Nanobody mutations against the bacterial ribosome-associated translation inhibitor RaiA

Target sequence: MEKRITFKGMDHSVSIENFINDKLAKIEKLLLKEKGPIFFDIVMNMEHSSKLSDVEIRINGPHFSLVAHDQEREMYSAIEKTIDKMAKEITKMKDKRRDEERNGDSYKSA

Starting nanobody, numbered sequentially along the chain: QVQLVESGGGLVQAEGSLRLSCLVSGDNFSNDWMGWYRQAPGKQREFVARIKEDGDTLYADSVRGRFTISKDNSKKTLYLQMGSLQPEDTAVYYCRLRRRGQYWGQGTQVTVSS

The two are predicted to dock like this:
Amino acid sequence: MEKRITFKGMDHSVSIENFINDKLAKIEKLLLKEKGPIFFDIVMNMEHSSKLSDVEIRINGPHFSLVAHDQEREMYSAIEKTIDKMAKEITKMKDKRRDEERNGDSYKSA
Amino acid sequence: QVQLVESGGGLVQAEGSLRLSCLVSGDNFSNDWMGWYRQAPGKQREFVARIKEDGDTLYADSVRGRFTISKDNSKKTLYLQMGSLQPEDTAVYYCRLRRRGQYWGQGTQVTVSS
Repeated sequence: MEKRITFKGMDHSVSIENFINDKLAKIEKLLLKEKGPIFFDIVMNMEHSSKLSDVEIRINGPHFSLVAHDQEREMYSAIEKTIDKMAKEITKMKDKRRDEERNGDSYKSA
Repeated sequence: QVQLVESGGGLVQAEGSLRLSCLVSGDNFSNDWMGWYRQAPGKQREFVARIKEDGDTLYADSVRGRFTISKDNSKKTLYLQMGSLQPEDTAVYYCRLRRRGQYWGQGTQVTVSS
């Protein structure tokens, strides 16, 4: 799975990059059965006026597009919460797909 | 499309109080965060407060203890209750919504006279 990690409003941090790559292992495991190619876009933004850490994760594959984001005082906390939200989005996508397989295509909207 | 409309600004004397409202119209009131920012003349826009969908709040140090952010999901409205106002709080106050994208209101003027 290809990853793009972007730091905005802050310098690149090897420690933060290592931390998010470790947390992304959970997300990659949830996507093992998904058809590729799968692309991860991660943006970590330090907003000057608020001093808040804003994290956005976008995941795109042939049959899905998912987005999660969160904002916290600490970058590591923002990463963890965004990862947790993405895991929930992936689970919802998988559950919806299983329901469609049992019921045909009548429930594919939204 | 999402629109944000601020109201409740005006002229108030120092030590006074004011409540700002931000009506979210168009689409659903989503599971994201909303906040208030302000911009004084000749200064950069600065953070005031934000509230998450779960009710978690955060304040700038300069307003902590004086301002209270809240929301009413049924009315799709964000509030900022401002107390103990000082001339330094004079600014245009902006509502912000963060969902899949970012949305800003047009602003409401707050002027605090000494």

All structures and binding effects described here are computer predictions, not measurements.

What happens when the nanobody carries phenylalanine in place of Arg50 and proline in place of Leu58? Predicted binding is greatly reduced, and the starting design remains the parent sequence. In its CDR2, Arg50 hydrogen-bonds to the side chain and backbone of RaiA's Gln71, while Leu58 rests against RaiA's Leu52. The variant has no reliable pose, perhaps because phenylalanine cannot form those bonds or because proline distorts the backbone.

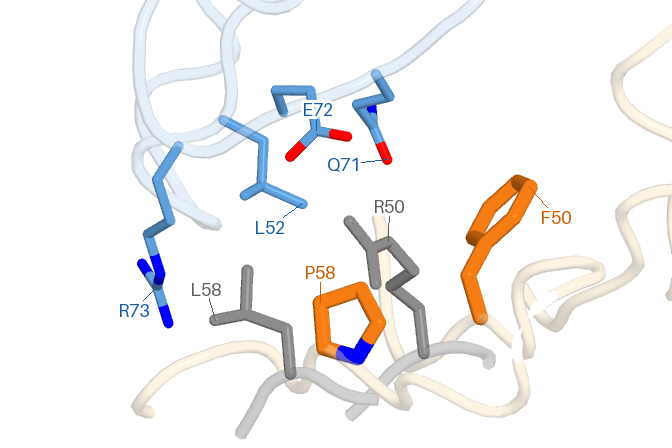
Phe50 and Pro58 near RaiA's Leu52 and Gln71, with old side chains gray, new ones orange and target residues blue. Each close-up shows one of several predicted models, with close polar atoms joined by dashes; the text counts only contacts that most of the models share.

How does the nanobody fare with leucine in place of both Trp33 and Met34, isoleucine in place of Lys52 and tryptophan in place of Arg98? Predicted binding is reduced, and the mutations are dropped. Trp33 lies against RaiA's Gln71, while Met34 makes no lasting contact. Lys52 forms salt bridges with RaiA's Asp70 and Glu72, and Arg98 with its Glu56. Removing these positive charges may explain why no dependable pose emerges.

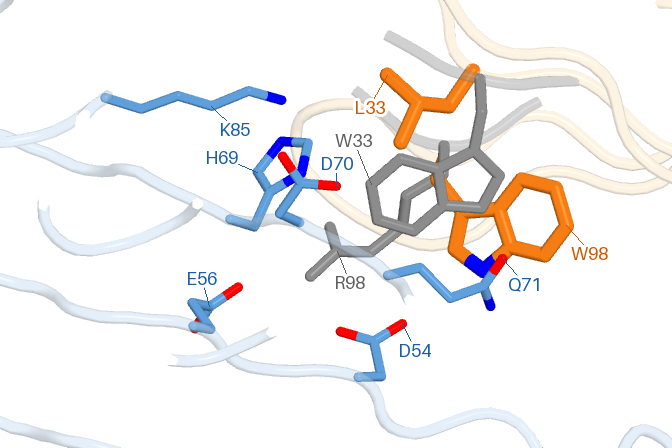
Trp98 and Leu33, overlaid on the parent's pose, near RaiA's Glu56, His69 and Gln71.

What about leucine in place of Trp33 with tryptophan in place of Leu58? Predicted binding is greatly improved, and this becomes the parent sequence. In CDR1, the smaller Leu33 touches RaiA's His69 as well as Gln71. Trp58 keeps the contact with RaiA's Leu52, reaches its Arg73 and hydrogen-bonds to its Ser50 backbone. Nanobody Glu53 also gains a salt bridge with RaiA's Lys85, though it sits near the target's like-charged Asp70. The surfaces seem to fit better, but neither mutation can be credited alone.

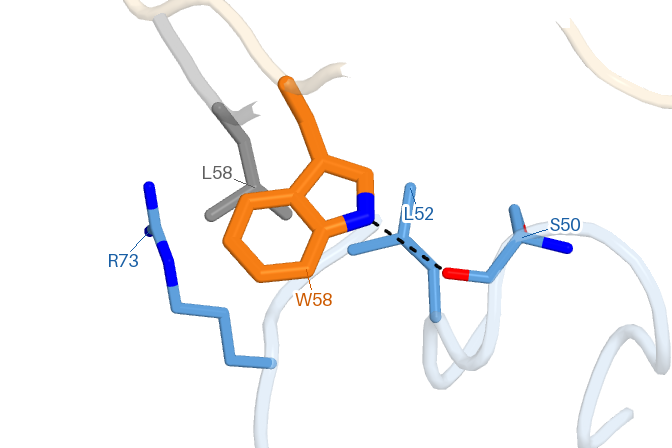
Trp58 beside RaiA's Ser50, Leu52 and Arg73.

What follows from isoleucine in place of Trp58 and glycine in place of Arg99? Predicted binding is essentially unchanged, so the parent sequence stays. Ile58 gives up the bond to RaiA's Ser50 but still packs against its Leu52 and Arg73. In CDR3, residue 99 bonds to RaiA's His69 through its backbone, which glycine does too. Neither large side chain appears essential.

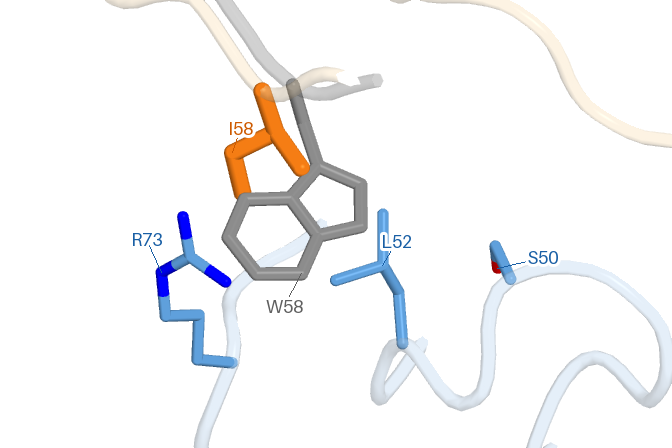
Ile58 beside RaiA's Ser50, Leu52 and Arg73.

Suppose isoleucine in place of Trp58 and glycine in place of Arg99 come with lysine in place of both Arg96 and Arg98? Predicted binding is improved, and all four mutations enter the parent sequence. Arg96 only grazes RaiA's Gln71, whereas Lys96 forms a salt bridge with its Glu47. Lys98 loses arginine's bridge to the target's Asp54 and sits near its like-charged Arg58, but keeps the bridge to Glu56 and adds a backbone hydrogen bond to His69. The lysines are the only difference from the previous round, so together they account for the gain, possibly by placing their charges better.

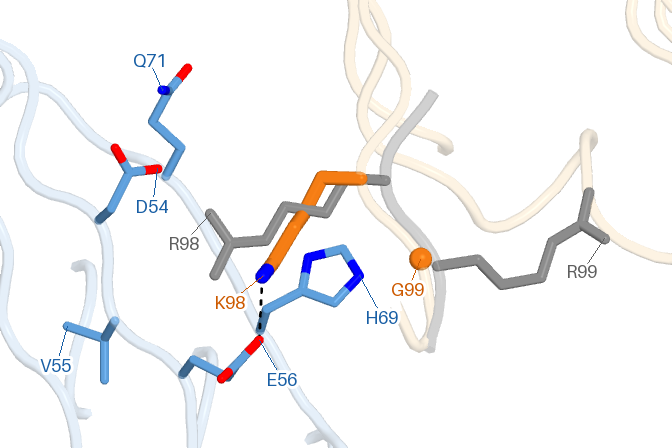
Lys98 and Gly99 near RaiA's Asp54, Glu56 and His69.

What is the effect of serine in place of Leu33, isoleucine in place of Arg50, arginine in place of Lys52 and glutamine in place of Arg100? This round greatly reduces predicted binding and is discarded. No trustworthy pose is found. Position 52 stays positive, but the mutations remove side chains that hold RaiA's Gln71 (Leu33 and Arg50) and hydrogen-bond to its Ser65 (Arg100), so several losses may add up.

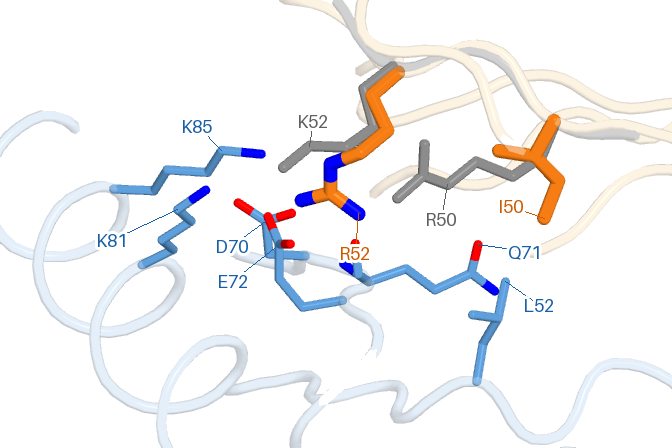
Arg52 and Ile50, overlaid on the parent's pose, near RaiA's Asp70, Gln71 and Glu72.

How about leucine in place of Ile58, alanine in place of Gly99, lysine in place of Arg100 and serine in place of Gly101? Predicted binding is sharply reduced, and none is kept. Leu58 and Ala99 preserve the parent's contacts, and residue 101 has no steady contact either way. Lys100 rests on RaiA's Val67 but loses the hydrogen bonds to its Ser65, which arginine's longer, branched tip may make more easily. Replacing the glycines could also restrict the loop.

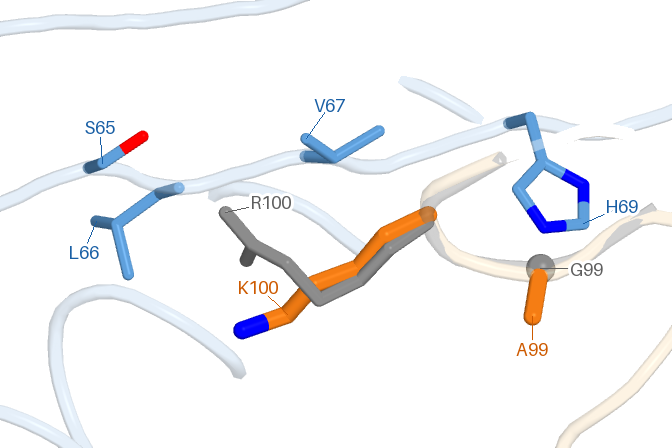
Lys100 and Ala99 near RaiA's Ser65, Val67 and His69.

What comes of lysine in place of Arg50, leucine in place of Gly99, isoleucine in place of Arg100 and alanine in place of Gly101? The variant is set aside, with predicted binding much reduced. Its pose is uncertain. Lysine keeps the charge but may not reproduce Arg50's bonds to RaiA's Gln71, and isoleucine's side chain cannot hydrogen-bond to the target's Ser65.

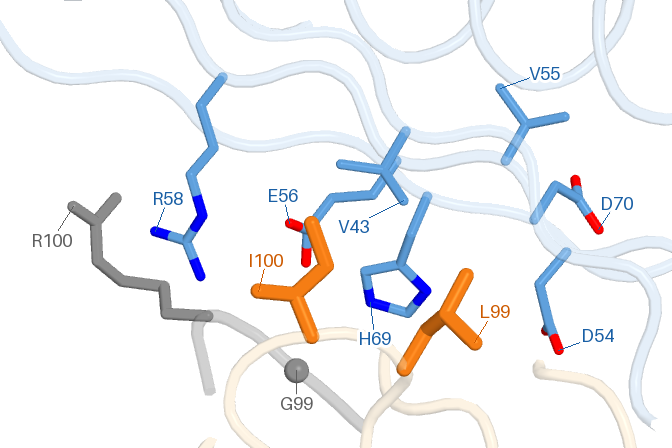
Ile100 and Leu99, overlaid on the parent's pose, near RaiA's Glu56, Arg58 and His69.

What happens with isoleucine in place of Leu33, arginine in place of Lys98 and aspartate in place of both Gly99 and Gly101? Predicted binding is reduced, so the parent sequence stands. Ile33 touches RaiA's His69, Asp70 and Gln71, and Arg98 regains the bridge to its Asp54. However, the backbones of nanobody residues 98 and 99 no longer bond to the target's His69, although Asp99's side chain does. Arg50 also loses its bond to the target's Gln71 side chain. Backbone pairing may matter more than the added contacts.

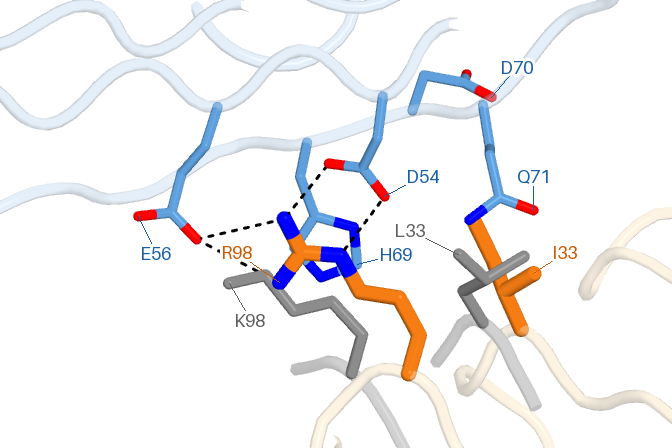
Arg98 and Ile33 near RaiA's Asp54, Glu56, His69 and Gln71.

What about serine in place of Arg50 and leucine in place of Lys52? A large reduction in predicted binding rules the pair out. No convincing pose remains. Serine is probably too short to reach RaiA's Gln71, and leucine offers no charge to its Asp70 and Glu72, leaving CDR2 with little hold on this stretch of strand.

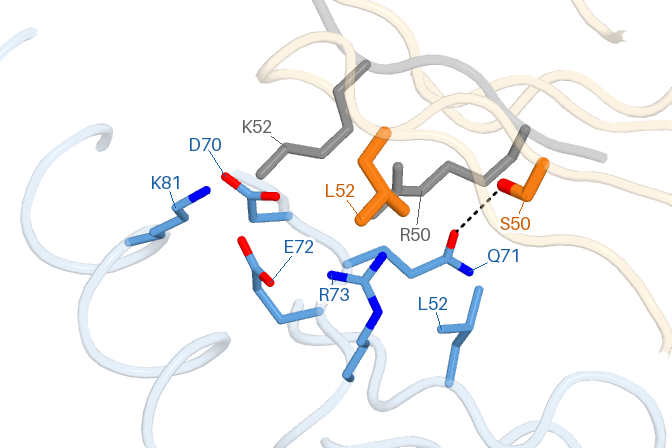
Leu52 and Ser50 near RaiA's Asp70, Gln71 and Glu72.

How does the design respond to phenylalanine in place of Leu33, proline in place of Ile58, tyrosine in place of Gly99 and serine in place of Gly101? Predicted binding is greatly reduced, and the parent sequence is retained. The variant cannot be placed reliably. The new rings may crowd RaiA's His69 and Gln71, while proline may disturb the segment that meets its Leu52.

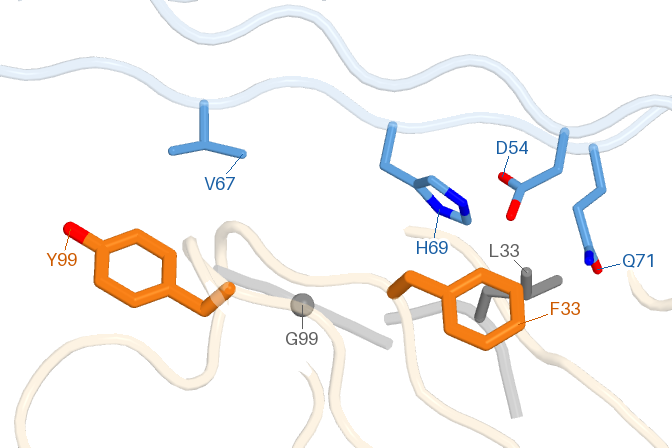
Phe33 and Tyr99 near RaiA's Val67, His69 and Gln71.

What results from isoleucine in place of Leu33, leucine in place of both Lys52 and Arg100, and asparagine in place of Gly99? Predicted binding is heavily reduced, and nothing carries forward. No pose is dependable. Since Ile33 still allows a pose in another variant, likelier causes are the leucines, which cannot pair with RaiA's Asp70 and Glu72 or bond to its Ser65.

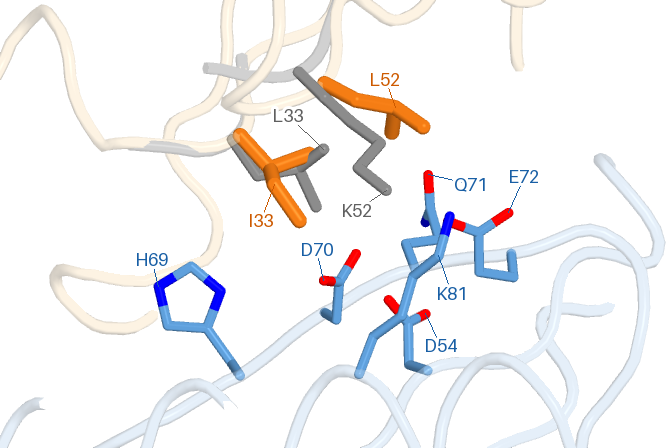
Leu52 and Ile33, overlaid on the parent's pose, near RaiA's Asp70, Gln71 and Glu72.

What if the nanobody has tyrosine in place of Ile58, leucine in place of Lys98, asparagine in place of Gly99 and isoleucine in place of Arg100? With predicted binding much reduced, the variant is dropped. It has no settled pose. Position 58 accommodates tryptophan in an earlier round, so suspicion falls more on CDR3, which loses the side chains that engage RaiA's Glu56 and Ser65.

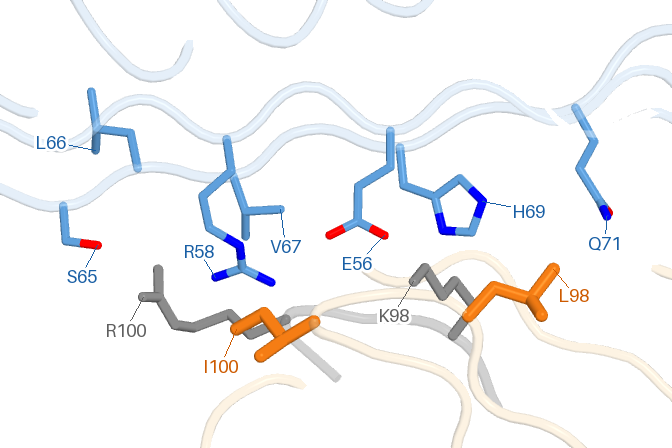
Ile100 and Leu98 near RaiA's Glu56, Ser65 and His69.

What do phenylalanine in place of Leu33 and arginine in place of Gly99 do? They greatly reduce predicted binding and are not adopted. Phe33 touches RaiA's His69, Asp70 and Gln71, and Arg99 keeps the backbone bond to that histidine. These contacts do not explain the decline: touching more residues need not mean a better fit.

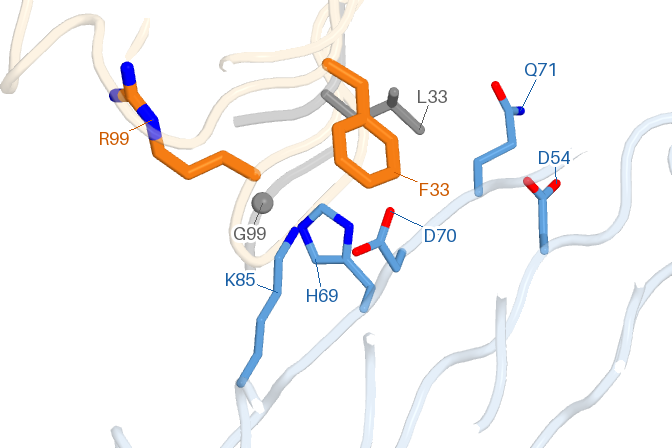
Phe33 and Arg99 near RaiA's His69, Asp70 and Gln71.

What about isoleucine in place of Leu33 with proline in place of Ile58? Predicted binding is again greatly reduced, and the parent sequence holds. As with every proline variant at 58, the pose is unreliable. Proline lacks a backbone hydrogen-bond donor and may bend the segment that packs against RaiA's Leu52 and Arg73, though it is never tested alone.

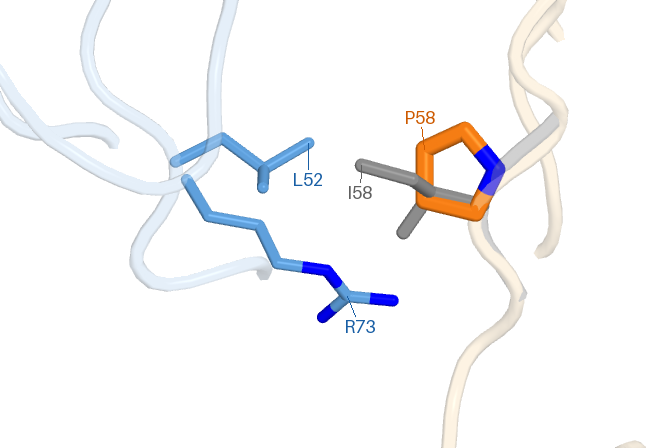
Pro58, overlaid on the parent's pose, beside RaiA's Leu52 and Arg73.

What follows from tyrosine in place of Leu33 and valine in place of Lys52? The pair is discarded after a steep reduction in predicted binding. No credible pose appears. Valine cannot form salt bridges with RaiA's Asp70 and Glu72, and tyrosine may be too bulky beside its Gln71.

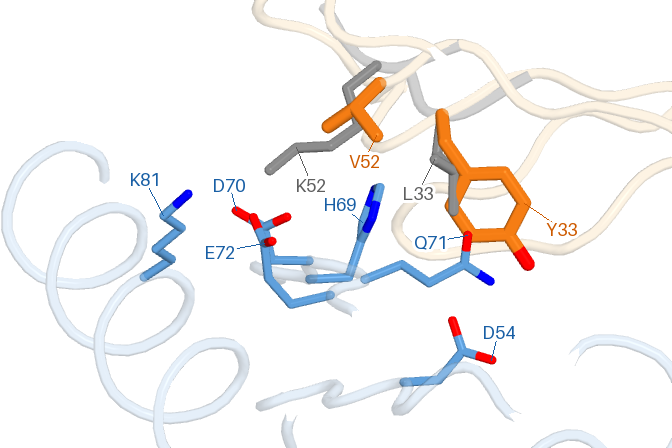
Val52 and Tyr33, overlaid on the parent's pose, near RaiA's Asp70, Gln71 and Glu72.

What happens with valine in place of Leu33, proline in place of Arg50, methionine in place of Ile58 and histidine in place of Gly99? Predicted binding is greatly reduced, so none is retained. The pose is too uncertain to interpret, but proline necessarily removes Arg50's bonds to RaiA's Gln71 and may distort the start of CDR2.

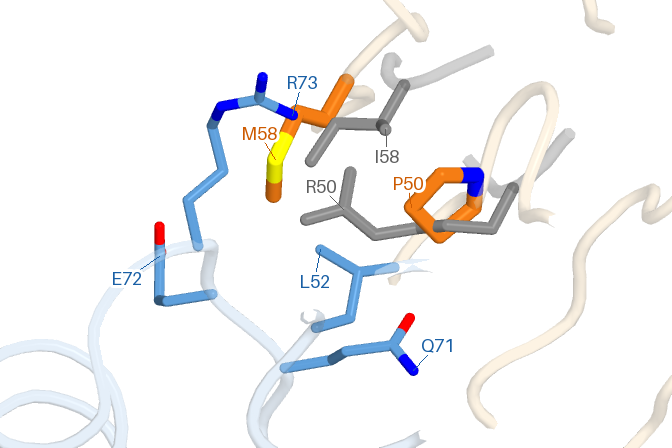
Met58 and Pro50 near RaiA's Leu52, Gln71 and Arg73.

And leucine in place of both Arg50 and Lys98? Predicted binding is sharply reduced, leaving the parent sequence as it is. The variant finds no reliable pose. Leucine's nonpolar side chain can replace neither the hydrogen bonds to RaiA's Gln71 nor the salt bridge to its Glu56, so both loops probably lose an anchor.

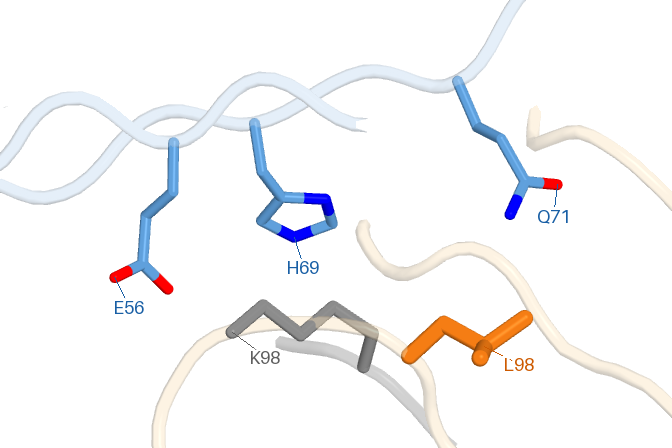
Leu98, overlaid on the parent's pose, near RaiA's Glu56, His69 and Gln71.

The best design comes from the fifth round and differs from the start at Leu33, Ile58, Lys96, Lys98 and Gly99. Its predicted binding is greatly improved over the starting nanobody's, with moderate confidence in the modelled interface.

Best sequence: QVQLVESGGGLVQAEGSLRLSCLVSGDNFSNDLMGWYRQAPGKQREFVARIKEDGDTIYADSVRGRFTISKDNSKKTLYLQMGSLQPEDTAVYYCKLKGRGQYWGQGTQVTVSS

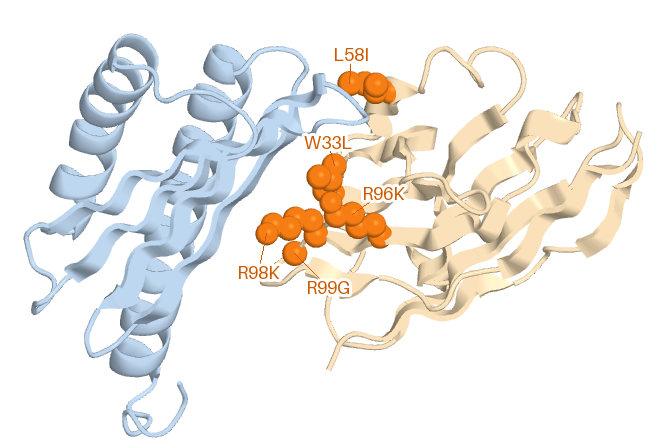
The whole final complex, with RaiA pale blue, the nanobody pale orange and the side chains that differ from the start as orange spheres.

The predictions favor a nanobody that meets RaiA's strands with well-placed positive side chains. Lys52 pairs with the target's Asp70 and Glu72, Lys96 with its Glu47 and Lys98 with its Glu56, while Arg50 and Arg100 hydrogen-bond to its Gln71 and Ser65. Around these, they favor leucine at 33 against RaiA's Gln71 and isoleucine or tryptophan at 58 against its Leu52 and Arg73. Glycine suffices at 99, where the backbone bonds to the target's His69. Framework Tyr37 and Phe47, never varied, add contacts with RaiA's Glu47 and its Ser49 loop.

The predictions argue against replacing Arg50, Lys52 or Arg100, even with another positive residue, and against uncharged residues at 98, aromatic rings at 33 and proline at 58. Because every round combines mutations, these are patterns across variants rather than proven effects of single residues.